Student: What is the starting design, and how does it sit? It is a nanobody against a MarR family transcriptional regulator from Halomonas.

Target: MQVIGIPSGSEVKHSAYIDHIRSGACRRQQEAALAVLALSAQPLTRHEIAELAGMALSGACGRVAELLDLDYVEVAGTVKPAGVRSPRSTLQLTDKGRTEAARILEELAA

Starting nanobody: QVQLVESGGGLVQAGGSLRLSCAASGFSLSGSLTAWYRQAPGKEREWVAAIFTVGGPQRYADSVKGRFTISRDNAKNTVYLQMNSLKPEDTAVYYCNVLQVRPGVIIGHYWGQGTQVTVSA

Tutor: The structures and binding changes here all come from computer prediction, with no laboratory measurement. Numbering runs sequentially along each chain, not by an antibody scheme. The binder's CDR3 lies against target helices, with Leu99 on Ala35, Val36 and Leu39, and Ile106 on Ala32, Ala35 and Leu108. The binder's Leu33, Trp47 and Phe52 meet the target from Leu39 to Gln42 and at Leu52.

Student: What does arginine in place of the binder's Leu33, in CDR1, do?

Tutor: It brings a large predicted loss. Leucine rests on the target's Leu39, whereas the arginine variant finds no reliable pose. A long, charged side chain probably suits this greasy spot poorly.

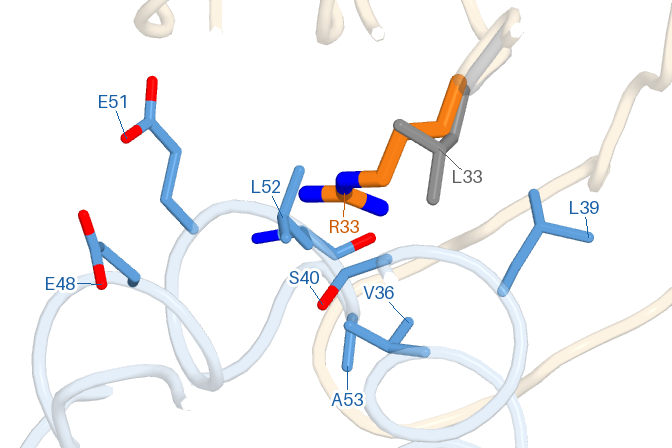
Arginine in place of Leu33, overlaid on the earlier pose near target Val36, Leu39 and Leu52, with the old side chain gray, the new orange and target residues blue. Throughout, dashed lines are the polar contacts of just the one model drawn; the description keeps to bonds found in a majority of the models.

Student: And isoleucine in place of Leu99, in CDR3?

Tutor: That is predicted to impair binding severely. Leucine lies against the target's Ala35, Val36 and Leu39; with isoleucine, the docking becomes uncertain. Both are hydrophobic, so branching next to the backbone may be the trouble.

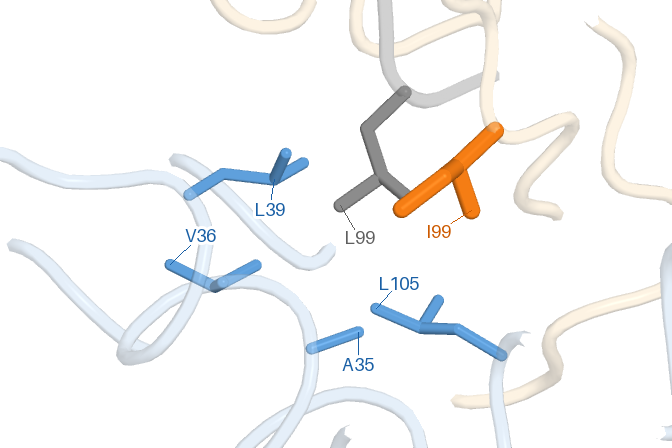
Isoleucine in place of Leu99, with target Ala35, Val36 and Leu39.

Student: What about leucine in place of Arg59, in CDR2?

Tutor: A predicted loss. Arginine forms a salt bridge with the target's Glu48 and a hydrogen bond to the Pro43 backbone. Leucine can make neither and only grazes Gln42, which likely explains the drop.

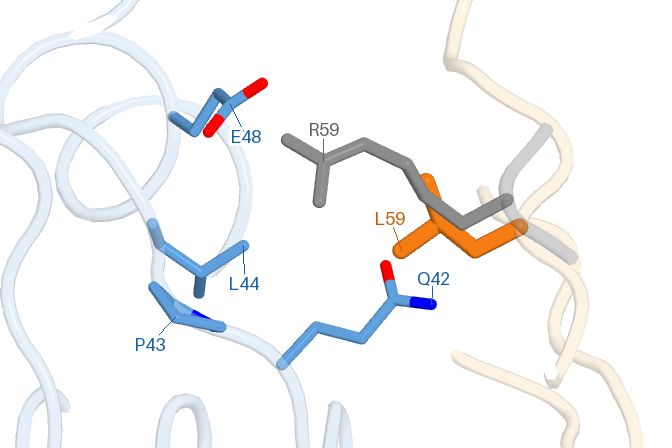
Leucine in place of Arg59, with target Gln42, Pro43 and Glu48.

Student: Suppose we put glycine in place of Leu99.

Tutor: Predicted binding is about unchanged. Glycine keeps only a faint touch on the target's Leu39, while the binder's Leu33 gains target Leu52 and Trp47 leaves target Ser40. Apparently a gap here is easier to accept than a misfitting shape. The starting sequence remains the working design.

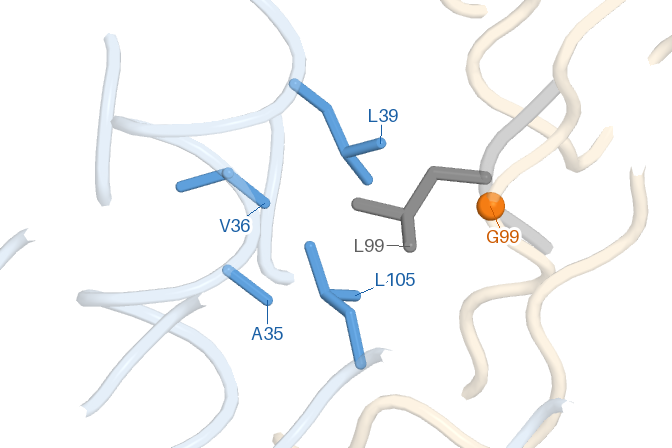
Glycine in place of Leu99, with target Ala35, Val36 and Leu39.

Student: How does glycine in place of Arg102, in CDR3, fare?

Tutor: It is predicted to improve binding and enters the working design. Arginine hardly reaches the target's Ala53, and glycine just brushes Ala53 and Gly54. Elsewhere, the binder's His109 gains a backbone hydrogen bond with target Ala110. Local contacts explain little; perhaps glycine lets the loop bend more comfortably.

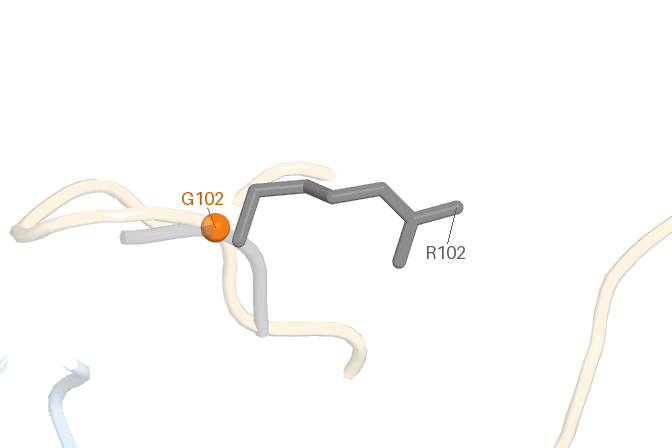
Glycine in place of Arg102, with no target residue close enough to draw.

Student: And asparagine in place of Phe52, in CDR2?

Tutor: The prediction hardly moves, and phenylalanine stays. Both side chains lean on the target's Leu52, so that contact seems not to need a ring.

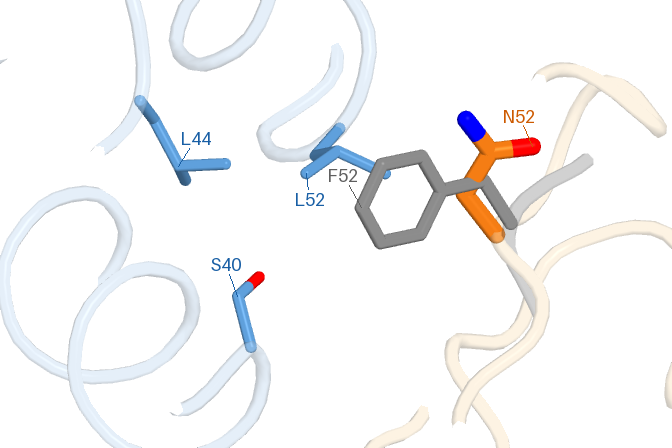
Asparagine in place of Phe52, with target Ser40, Leu44 and Leu52.

Student: What comes of tyrosine in place of His109, in CDR3?

Tutor: A predicted gain, which is carried forward. Histidine contacts the target's Leu105 and Leu108, with hydrogen bonds to the Leu105 and Ala110 backbones. Tyrosine gives up those bonds and lies against Leu39, Leu105 and Ala109, while the binder's Tyr110 leaves target Ala110. The larger ring may cover this hydrophobic surface better.

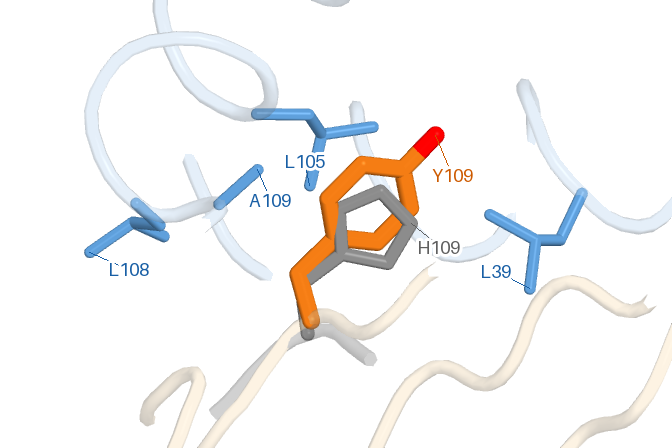
Tyrosine in place of His109, with target Leu39, Leu105 and Ala109.

Student: What about glycine in place of Thr53, in CDR2?

Tutor: This round is neutral in the prediction, so threonine remains. Either residue only skims the target's Leu52, leaving little to lose.

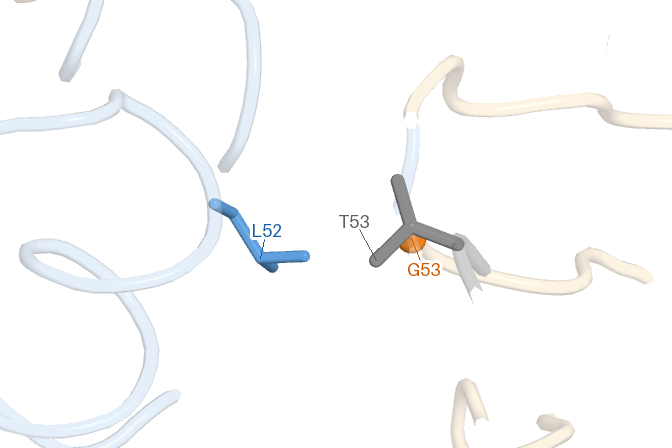
Glycine in place of Thr53, with target Leu52.

Student: And arginine in place of Ile106, in CDR3?

Tutor: Binding is predicted to be greatly impaired. Isoleucine nestles among the target's Glu31, Ala32, Ala35 and Leu108, but the variant has no dependable pose. Even with a glutamate nearby, this mostly nonpolar patch seems unsuited to a bulky charge.

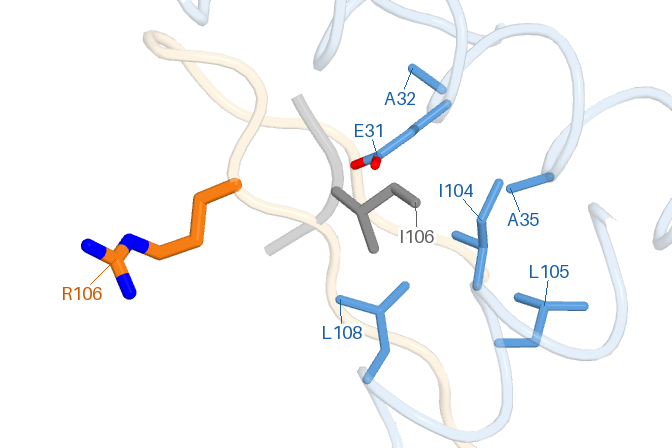
Arginine in place of Ile106, with target Glu31, Ala32, Ala35 and Leu108.

Student: What does histidine in place of Leu33 do?

Tutor: It is predicted to improve binding and joins the working design. Leucine touches the target's Val36, Leu39 and Leu52. Histidine keeps both leucines and adds a hydrogen bond to the Leu52 backbone. The binder's Ala35 and Phe52 also reach target Leu39, while Tyr109 leaves it. Unlike arginine, a compact ring can plausibly supply a polar bond without spoiling the packing.

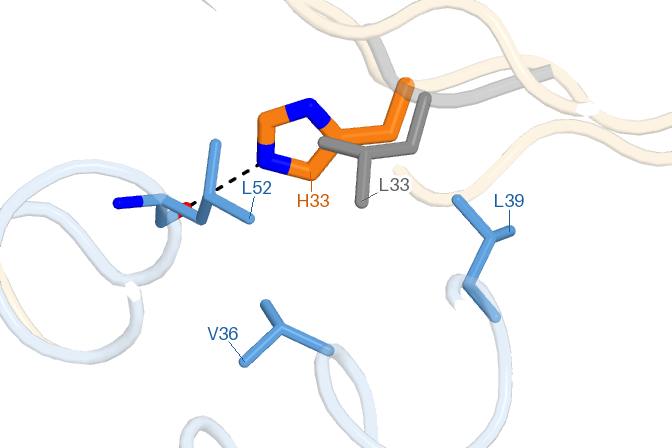
Histidine in place of Leu33, with target Val36, Leu39 and Leu52.

Student: How about leucine in place of Ile107, in CDR3?

Tutor: No real change is predicted, and isoleucine stays. Neither residue makes lasting contact with the target.

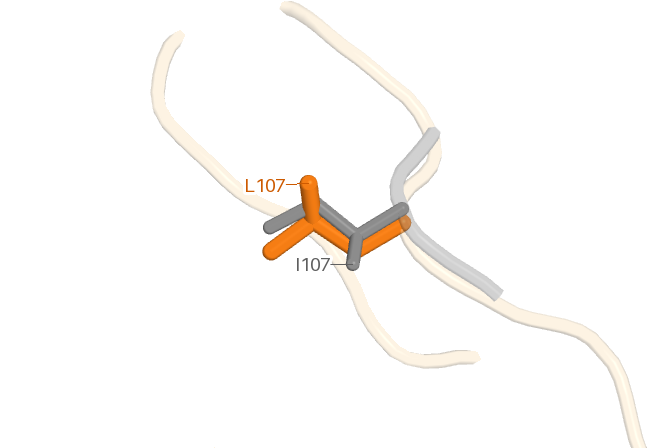
Leucine in place of Ile107, with no target residue close enough to draw.

Student: And tryptophan in place of Phe52?

Tutor: That gives a predicted loss. Tryptophan keeps phenylalanine's contacts with the target's Leu39, Ser40 and Leu52 and adds Val36. The binder's Tyr109 regains target Leu39, but its Ala35 loses that residue, and Trp47 loses both target Ser40 and a hydrogen bond to the Leu39 backbone. The extra bulk probably displaces its neighbors.

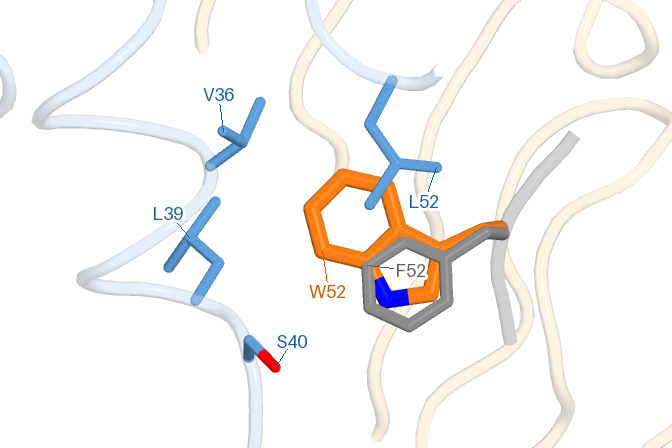
Tryptophan in place of Phe52, with target Val36, Leu39, Ser40 and Leu52.

Student: What happens with leucine in place of Tyr109?

Tutor: The predicted loss is large. Tyrosine now rests on the target's Leu105, while leucine touches Leu105, Leu108 and Ala109. The contacts don't account for this, though evidently hydrophobicity alone is not enough.

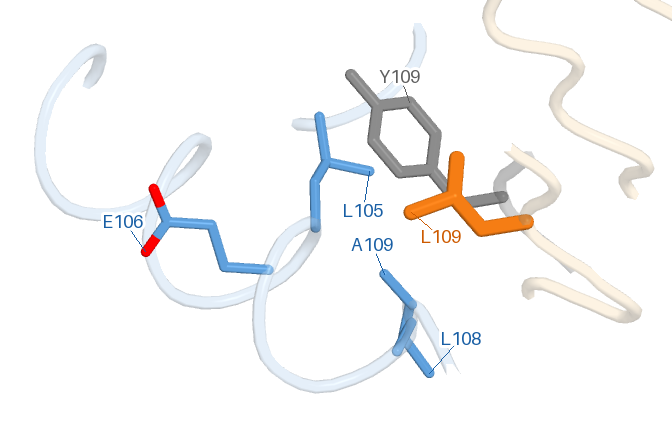
Leucine in place of Tyr109, with target Leu105, Leu108 and Ala109.

Student: And glutamate in place of Val105, in CDR3?

Tutor: Predicted binding holds about level, so valine is kept. Both lie against the target's Arg28, and glutamate adds a salt bridge to it. The cost of drawing the charges away from water may cancel the benefit.

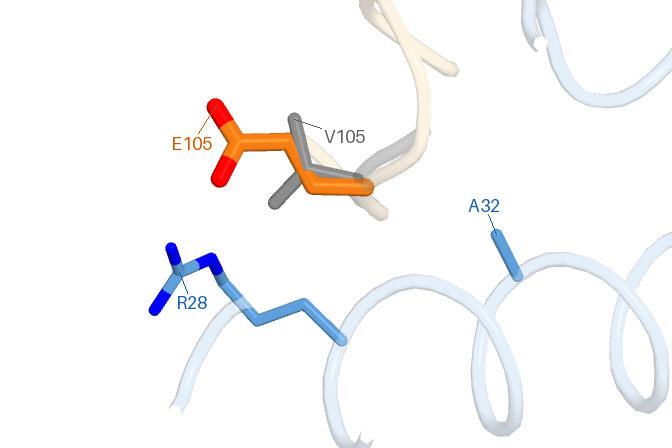
Glutamate in place of Val105, with target Arg28 and Ala32.

Student: What about leucine in place of Gly102?

Tutor: It is predicted to impair binding sharply. Glycine brushes the target's Ala53 and Gly54, leucine only Ala53, too small a difference to explain it. Since glycine also outdoes arginine, the loop may need a backbone shape that side chains hinder.

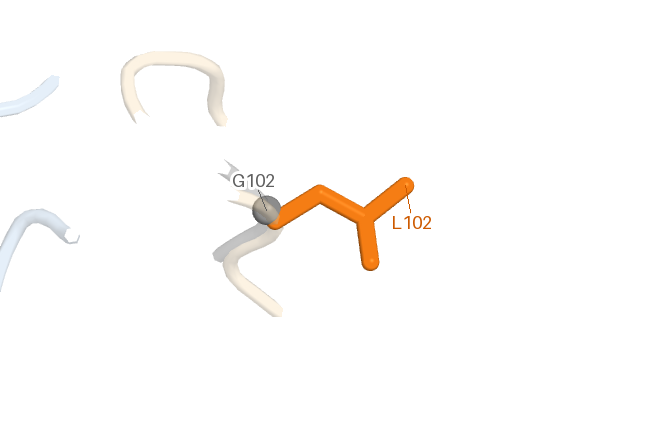
Leucine in place of Gly102, with no target residue close enough to draw.

Student: How does asparagine in place of Tyr109 fare?

Tutor: The result is a predicted loss. Beyond tyrosine's contact with the target's Leu105, asparagine reaches Leu108 and Ala109 and makes the hydrogen bonds histidine had, although the binder's Leu99 loses target Val36. With histidine, leucine and asparagine all behind tyrosine, a large aromatic ring seems to matter more than added contacts.

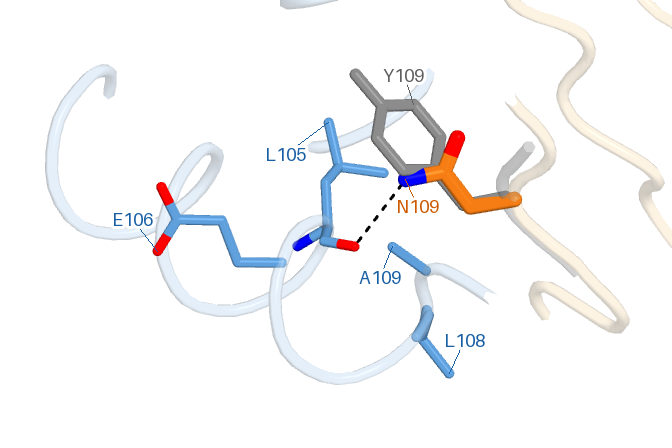
Asparagine in place of Tyr109, with target Leu105, Leu108 and Ala109.

Student: And leucine in place of Gly55, in CDR2?

Tutor: The prediction is essentially the same, and glycine stays. Both merely graze the target's Glu51, so the added side chain finds little to hold.

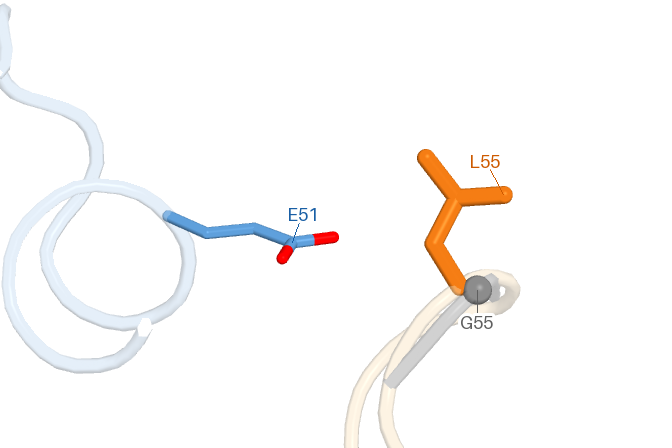
Leucine in place of Gly55, with target Glu51.

Student: What does arginine in place of Ile106 do in the present working design?

Tutor: Again there is a large predicted loss. Arginine holds none of isoleucine's contacts, and the binder's Ile107 takes over the target's Glu31, Ala32 and Leu108. The binder's Gly104 loses its backbone hydrogen bonds with target Gln29, Ala53 and Gly54. The loop appears to shift so that a hydrophobic residue still fills the patch, at the expense of those bonds.

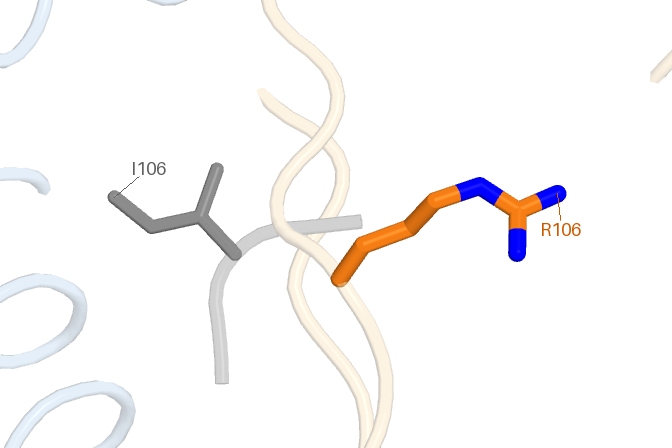
Arginine in place of Ile106, with the earlier binder overlaid on the new pose and no target residue close enough to draw.

Student: Which design comes out best overall?

Tutor: The one carrying three substitutions, His33, Gly102 and Tyr109. It shows a large predicted gain over the start, with a confidently modelled interface.

Final nanobody: QVQLVESGGGLVQAGGSLRLSCAASGFSLSGSHTAWYRQAPGKEREWVAAIFTVGGPQRYADSVKGRFTISRDNAKNTVYLQMNSLKPEDTAVYYCNVLQVGPGVIIGYYWGQGTQVTVSA

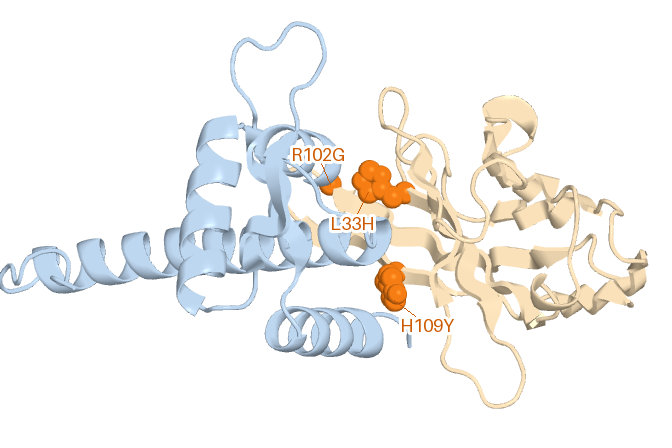
The final complex, with the target pale blue, the binder pale orange and the side chains that differ from the start as orange spheres.

Student: So what does this target want from a binder?

Tutor: The predictions favor close coverage of its hydrophobic helix faces, supported by well-placed polar bonds. On the binder, that means isoleucine at 106 against target Ala32, Ala35 and Leu108, tyrosine at 109 on target Leu105, and histidine at 33 against target Leu39 and Leu52, bonding to the latter's backbone. They also favor Arg59 paired with target Glu48, glycine at 102, and a loop that preserves Gly104's backbone bonds. Trp47 and Phe52 complete the cover around target Leu39 and Ser40.

Binder positions 53, 55, 105 and 107 tolerate the substitutions tried, as do 52 with asparagine and 99 with glycine. The predictions argue against arginine at 33 or 106, isoleucine at 99, tryptophan at 52, leucine at 59, 102 or 109, and asparagine at 109.